# Editing a nanobody against an FeoC domain protein

The target was the transcriptional regulator HTH-type FeoC domain-containing protein from Chitinibacteraceae.

Target sequence: MGLIELRDYLRDKGEVAAADIARHFGVQMSAVDQLAGEWVKRGKLAQSLPGGSCSKNGSGCSGCCSSPTGSFYRWLG

Starting nanobody, numbered sequentially along the chain: QVQLVESGGGLVQAGGSLRLSCAASGRTFSIASMGWFRQAPGKERDIVAAIDWSDGSTYYADSVKGRFTISRDNAKNTVYLQMNSLKPEDTAVYYCNAAVEDKKTGDFYDSWGQGTQVTVSS

The predicted pose of the binder on its target:
Amino acid sequence: MGLIELRDYLRDKGEVAAADIARHFGVQMSAVDQLAGEWVKRGKLAQSLPGGSCSKNGSGCSGCCSSPTGSFYRWLG
Amino acid sequence: QVQLVESGGGLVQAGGSLRLSCAASGRTFSIASMGWFRQAPGKERDIVAAIDWSDGSTYYADSVKGRFTISRDNAKNTVYLQMNSLKPEDTAVYYCNAAVEDKKTGDFYDSWGQGTQVTVSS
């Protein structure tokens, strides 16, 4: 899975979980998050977290930050 | 289509260093980004490092930060991965990847190298 293949996969989709993308392409979820992050930086993809926003420095937020689906991504066009 | 040619893999002792190279060749193309992925036996492919061709910004996986350095040579369309302080867990097939524009059509596509084996012995 490369940067362009990720774009092409997401273009026609609504919101897709990072875990589903990783399963589809057979890659680690870290690779999904990094490549999707490039599109988010460019304003082409929206990222959302399950259960709302989560502070990475807060110990009480570990459950929502460790969702098995990971982040959700939606192509913005 | 752009072809990626990898070199520099091999066998090295733990704590050692290797430098991987990947050269892009072809007609009428431009690079948007290049990077390195790796796949260890029994694991799914993961990103190692990447470099944006427009501004030179870099990414490193947490497991390699401070040990690996990605760099580029714009004139040669080549990306390098300097791997220092190698550990046995770095053993994998390393794949070069590029996101490329075909300047004739304006289409973007991904290109992949054949992979090069890196083995780190303890």

All structures and outcomes were computed rather than measured, with each edit's effect inferred from the predicted interface.

## Design 1: D52N

D52N, in the binder's CDR2, was predicted to boost binding over the starting design. Asp52 had formed a salt bridge with target Arg42, but it also sat close to the negative charge of target Glu38. Asn52 only grazed Arg42. Asparagine keeps roughly the shape of aspartate without its charge, so relief from repulsion by Glu38 may have outweighed the lost salt bridge. Elsewhere, binder Asp110 gained packing against target Glu5. The edit was carried forward.

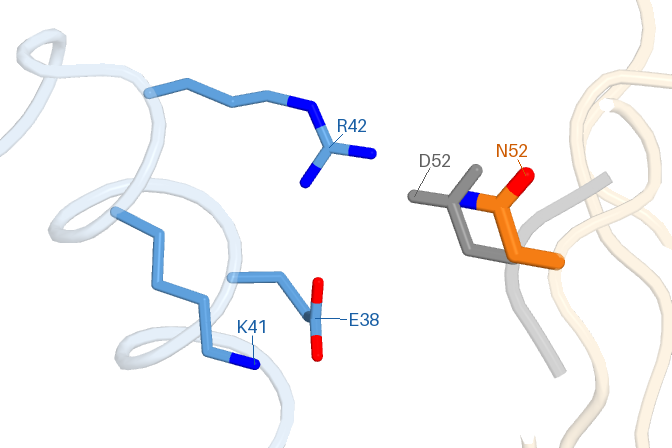
D52N with the old side chain in gray, the new one in orange, and target Glu38, Lys41 and Arg42 in blue. Dashes in these pictures mark polar contacts in a single prediction; the discussion ignores those that don't recur across predictions.

## Design 2: F108L

Predicted binding was essentially unchanged by F108L in CDR3. Binder Phe108 had rested against target Ile4, and Leu108 kept that contact while also reaching target Arg7. Meanwhile, binder Asp110 lost its packing against target Glu5. An aliphatic side chain apparently covered Ile4 about as well as an aromatic ring, but it offered no net advantage, and Phe108 stayed.

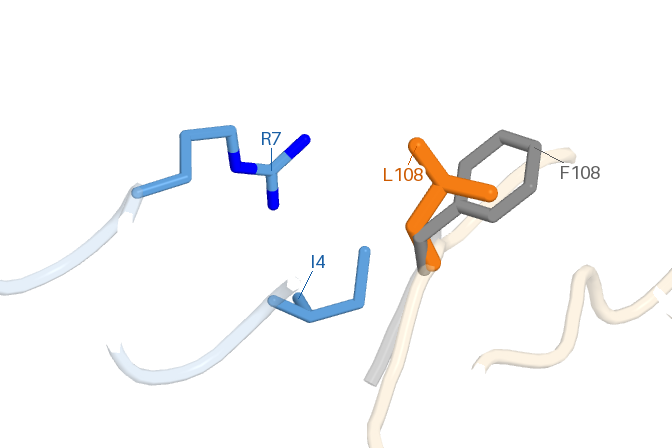
F108L beside target Ile4 and Arg7.

## Design 3: D110A

The CDR3 edit D110A was expected to reduce affinity relative to the best design so far. Binder Asp110 had packed against target Gly2, Ile4 and Glu5 and formed hydrogen bonds to the backbone of Leu3, Ile4 and Glu5. Ala110 touched only Ile4, and the binder adopted a different pose.

Target Leu3, Ile4 and Glu5 begin a helix, where exposed backbone NH groups tend to welcome a negatively charged hydrogen-bond acceptor. Asp110 probably capped this helix end, a benefit that seemed to outweigh the nearby like charge of Glu5. Alanine's methyl group cannot accept those bonds, and the edit was dropped.

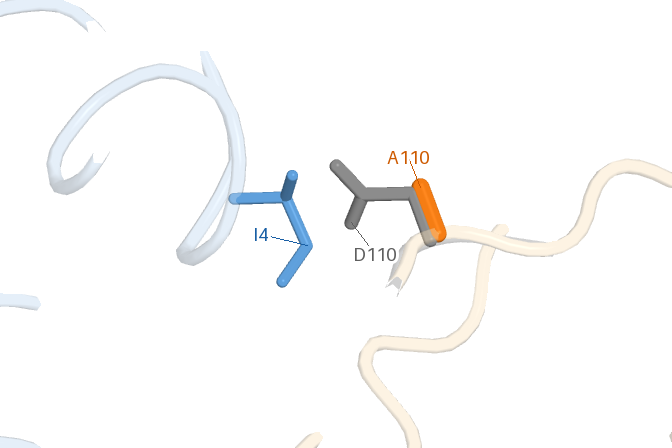
D110A and target Ile4, with the old binder laid onto the new pose.

## Design 4: A99P

A99P, in CDR3, brought a large predicted loss. Binder Ala99 had nestled against target Leu3 and Ile4, whereas the proline variant could not be placed on the target with confidence. Proline restricts the backbone and removes its NH group, and its ring may also have crowded a spot suited to a methyl group. Without a reliable pose, these remained possibilities. Ala99 was retained.

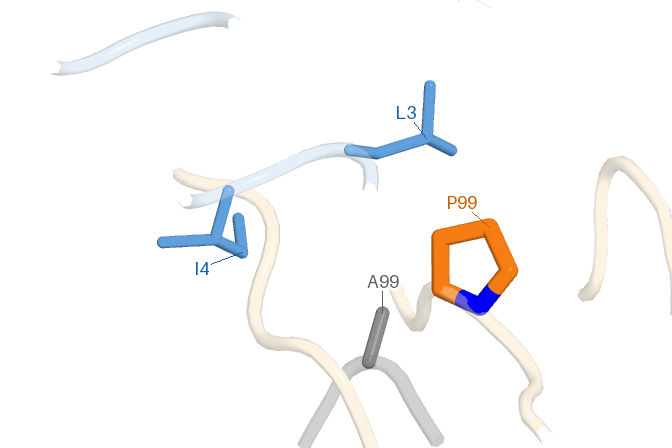
A99P near target Leu3 and Ile4.

## Design 5: D110L

D110L was predicted to diminish binding sharply. No dependable pose emerged, so there were no new contacts to compare with those of binder Asp110. Leucine branches much as aspartate does, but ends in methyl groups that cannot accept hydrogen bonds from the backbone of target Leu3, Ile4 and Glu5. A similar shape seemed insufficient at this CDR3 position, and the edit was set aside.

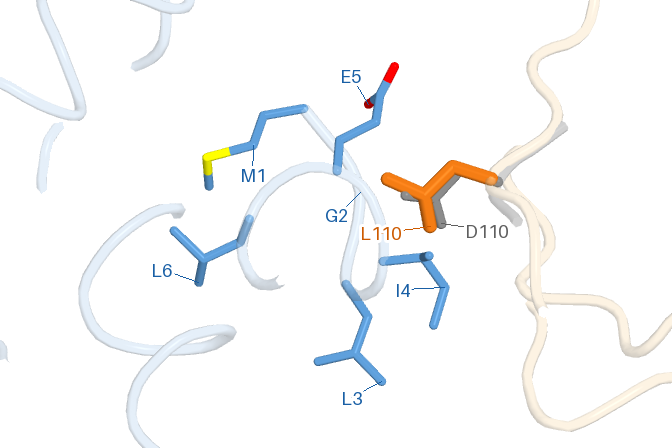
The D110L variant laid onto the earlier design's pose, with target Met1 through Leu6.

## Design 6: Y109R

A predicted loss followed Y109R in CDR3. Binder Tyr109 had only brushed target Ile4, and Arg109 did the same, so the contacts did not explain the result. The aromatic ring may have helped support the binder's own loop between Phe108 and Asp110, both of which engaged the target. Tyr109 stayed.

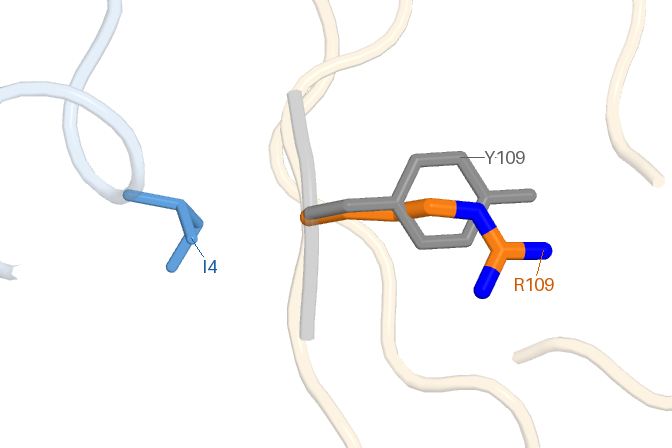
Y109R alongside target Ile4.

## Design 7: D110P

D110P was expected to reduce affinity greatly. The binder took up a different pose, in which Pro110 contacted only target Ile4. Gone were the aspartate's hydrogen bonds to the target backbone and its packing against Gly2 and Glu5. Alanine had lost the same contacts at a smaller predicted cost, which suggested that proline's rigid backbone placed an extra strain on CDR3. The edit was not kept.

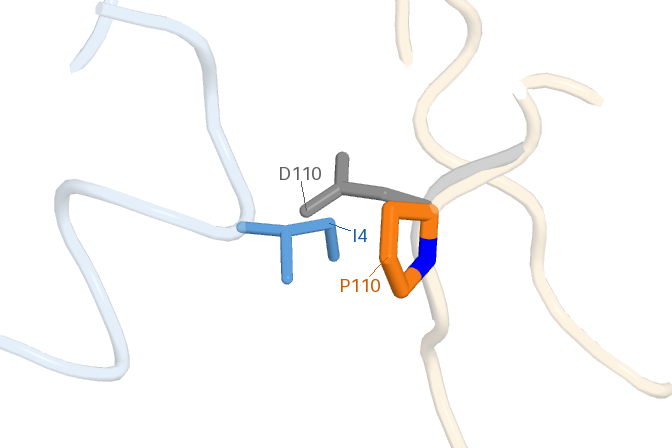
D110P and target Ile4, with the old binder superimposed on the new pose.

## Design 8: D110F

With D110F, the predicted loss was large, and the binder had no reliable placement on the target. Phenylalanine offers a broad nonpolar surface but no substitute for the carboxylate through which binder Asp110 probably capped the target helix. Its ring may also have been too bulky for the space beside target Gly2 and Ile4. The best design so far still carried D52N alone.

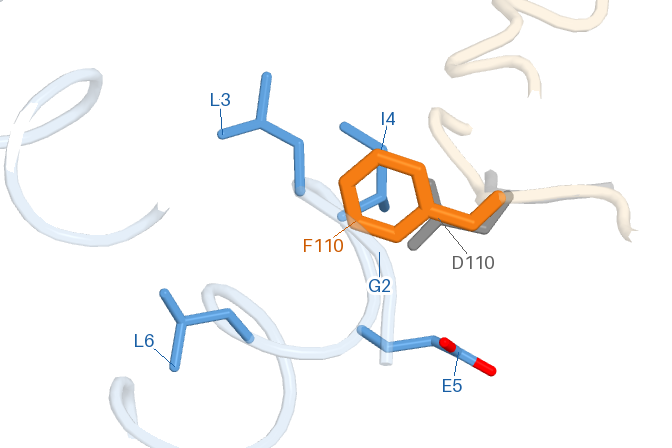
The D110F variant overlaid on the earlier design's pose, with target Gly2 through Leu6.

## Design 9: D110T

D110T was predicted to diminish binding severely, and the arrangement of the complex became uncertain. Threonine can form hydrogen bonds, but it is neutral, branches close to the backbone and has a shorter reach than aspartate. Its hydroxyl probably could not reproduce the bonds from binder Asp110 to the backbone of target Leu3, Ile4 and Glu5. Polarity alone did not appear to be enough, and Asp110 was retained.

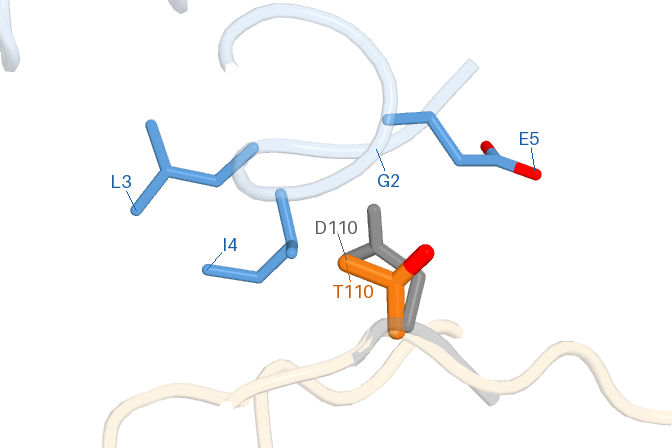
The D110T variant placed on the earlier design's pose, with target Gly2, Leu3, Ile4 and Glu5.

## Design 10: G106N

G106N, in CDR3, was expected to reduce affinity. Neither Gly106 nor Asn106 made a consistent contact with the target, and the differences appeared elsewhere. Binder Glu44 lost its backbone hydrogen bond to target Gln28, and binder Asp110 lost its packing against target Glu5. Glycine allows unusual backbone angles, so replacing it may have altered the loop and how the binder sat. The edit was discarded.

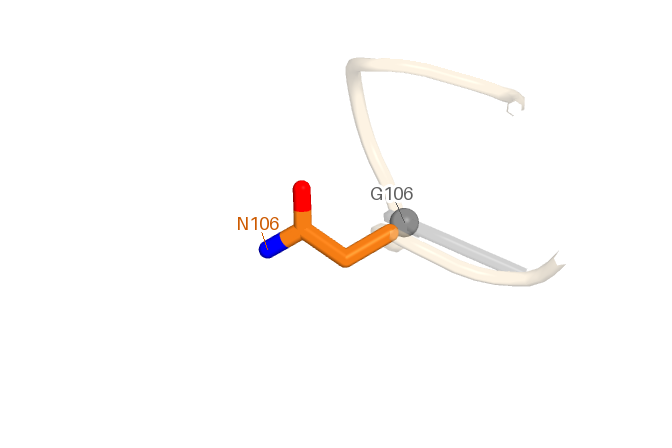
G106N, with no target residue close enough to be drawn.

## Design 11: A99F

A99F produced a large predicted loss. Where binder Ala99 had fitted against target Leu3 and Ile4, the phenylalanine variant yielded no trustworthy pose. Nonpolar neighbours can reward a larger hydrophobic side chain only if there is room for it. Together with the proline result, this suggested that there was little to spare, and alanine stayed.

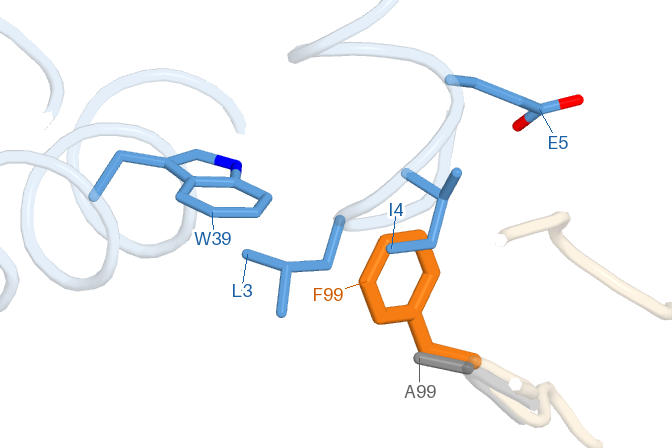
The A99F variant laid onto the earlier design's pose, with target Leu3, Ile4, Glu5 and Trp39.

## Design 12: A99E

A99E was expected to reduce affinity substantially, and the binder's position on the target was left unresolved. Glutamate would bring both extra length and a negative charge to the spot where binder Ala99 met target Leu3 and Ile4. Burying a charge among nonpolar groups is costly, although crowding was the simplest explanation shared by proline, phenylalanine and glutamate. The edit was dropped.

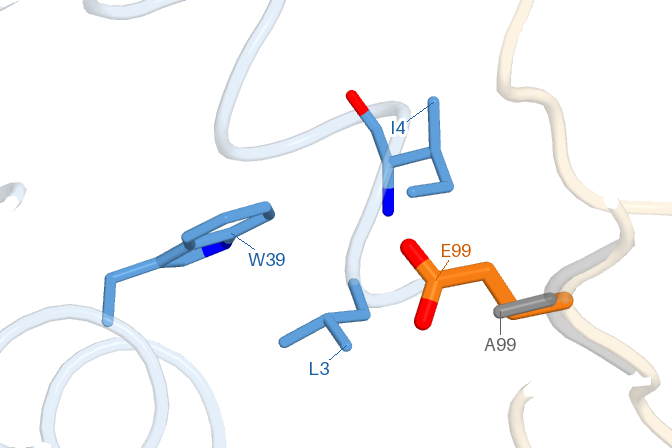
The A99E variant overlaid on the earlier design's pose, with target Leu3, Ile4 and Trp39.

## Design 13: N52Y

N52Y, in CDR2, was expected to enhance affinity over the best design so far. Binder Asn52 had made only glancing contact with target Arg42, while Tyr52 packed against target Glu38. Tyrosine is uncharged, reaches farther and has a flat ring that can lie along the methylene groups of a glutamate. It plausibly added useful packing without restoring the repulsion felt by the original aspartate. Tyr52 was carried forward in place of Asn52.

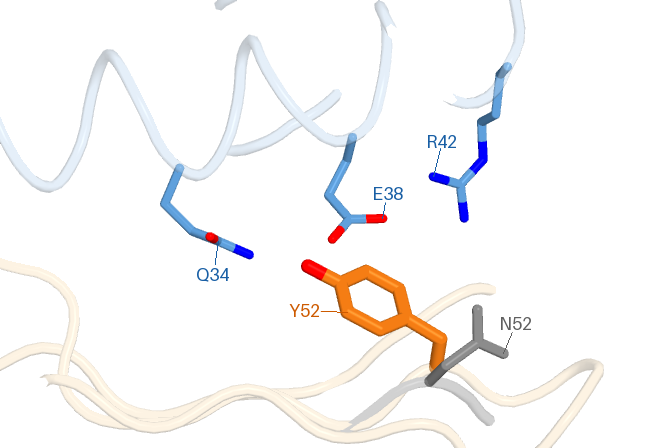
N52Y with target Gln34, Glu38 and Arg42.

## Design 14: D110T on the Tyr52 design

Made in the binder carrying Tyr52, D110T again gave a large predicted loss. Asp110 had still been hydrogen-bonded to the backbone of target Leu3, Ile4 and Glu5, and with threonine no convincing pose was found. The added packing in CDR2 apparently could not compensate for removing this CDR3 anchor, so Asp110 remained.

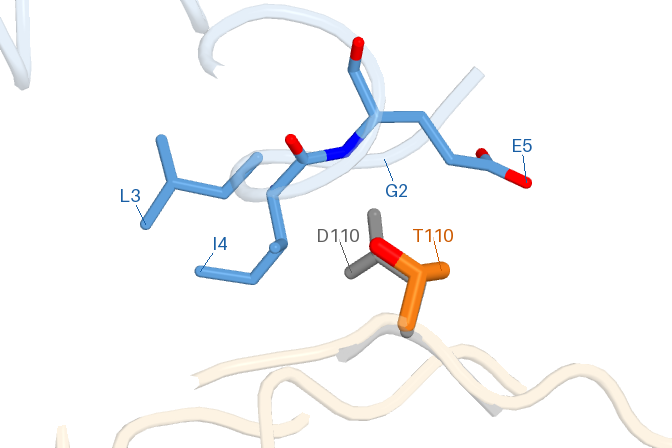
The D110T variant superimposed on the earlier design's pose, with target Gly2 through Glu5.

## Design 15: Y109N

Y109N was predicted to diminish binding greatly. Like the tyrosine before it, binder Asn109 scarcely reached target Ile4, yet the pose shifted. In the binder's framework, Phe37 traded target Leu35 for Met1, and Glu44 lost its packing against target Gly26 and Val27. Binder Tyr52 picked up contacts with target Gln34 and Leu35.

Both replacements of Tyr109 were therefore unfavorable while leaving its marginal contact unchanged. That was consistent with the tyrosine shaping CDR3 from within the binder, and it was retained.

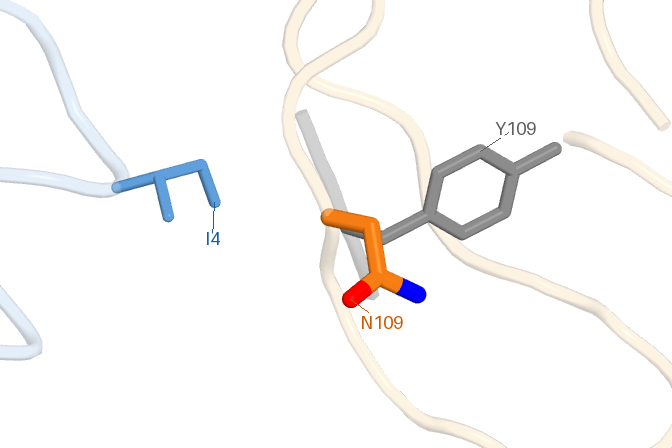
Y109N and target Ile4, with the old binder laid onto the new pose.

## Design 16: D110L on the Tyr52 design

Alongside Tyr52, D110L was expected to reduce affinity sharply, as it had been alongside Asn52. Once more the complex could not be modelled with confidence. The repeated result supported the inference that binder Asp110 mattered for its hydrogen bonds to the target helix, which a nonpolar side chain could not supply. The edit was not adopted.

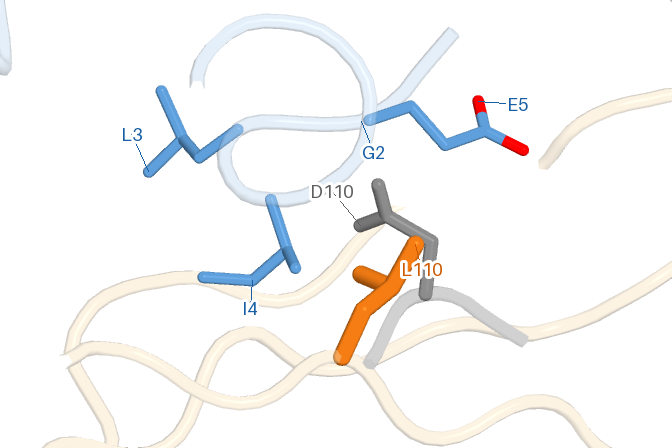
D110L beside target Gly2, Leu3, Ile4 and Glu5.

## Design 17: Y52I

The CDR2 edit Y52I led to a large predicted loss. Binder Ile52 still packed against target Glu38, but the pose shifted. Binder Ser33 now touched target Leu3, while binder Ser54 and Ser57 formed hydrogen bonds to target Glu38 and Gln34, respectively. In exchange, binder Phe37 lost target Leu35, and binder Glu44 lost target Gly26 and Val27.

The same framework contacts had disappeared with Y109N, suggesting that the earlier seating was worth more than the contacts gained. Isoleucine branches next to the backbone, unlike aspartate, asparagine or tyrosine, and may have fitted that seating poorly. Tyr52 stayed.

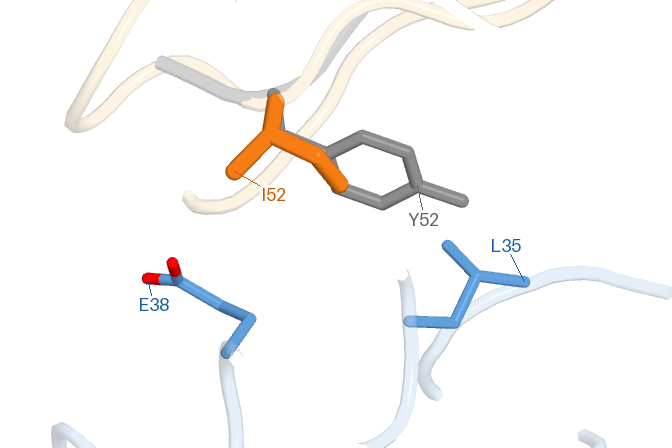
Y52I with target Leu35 and Glu38, the old binder overlaid on the new pose.

## The final design: D52Y

Design 13 was the best overall. It differed from the start only by D52Y, reached through D52N and then N52Y. The total predicted gain was large, although confidence in the modelled interface was only moderate.

Final sequence: QVQLVESGGGLVQAGGSLRLSCAASGRTFSIASMGWFRQAPGKERDIVAAIYWSDGSTYYADSVKGRFTISRDNAKNTVYLQMNSLKPEDTAVYYCNAAVEDKKTGDFYDSWGQGTQVTVSS

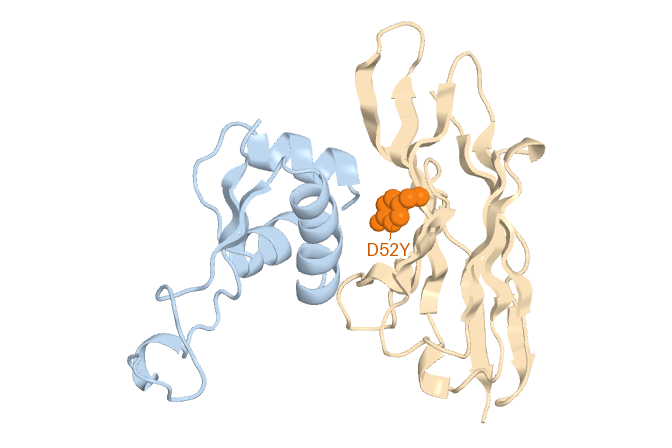
The whole final complex, with the target in pale blue, the binder in pale orange and the D52Y side chain as orange spheres.

## What this target wants from a binder

The predictions favored aspartate at binder position 110, hydrogen-bonded to the backbone of target Leu3, Ile4 and Glu5. Every replacement tried was unfavorable, despite removing a like charge near Glu5. Against target Ile4, they favored a small alanine at position 99 and a hydrophobic phenylalanine or leucine at 108. At position 52, facing target Glu38, tyrosine did best, asparagine improved on aspartate, and isoleucine fell far short of tyrosine.

The rest of the modelled interface went untested by direct edits. Binder Glu44, Arg45 and Asp46 held the target stretch from Gly26 to Ala31 through packing and hydrogen bonds. Binder Ile47 and Tyr59 met target Gln34, Phe37 met target Leu35, and Trp112 engaged target Met1 and Glu5.

The predictions argued against proline, bulk or negative charge at position 99, and against edits that pulled the framework from its seat. They also favored keeping binder Gly106 and Tyr109, which hardly contacted the target but may have held CDR3 in shape.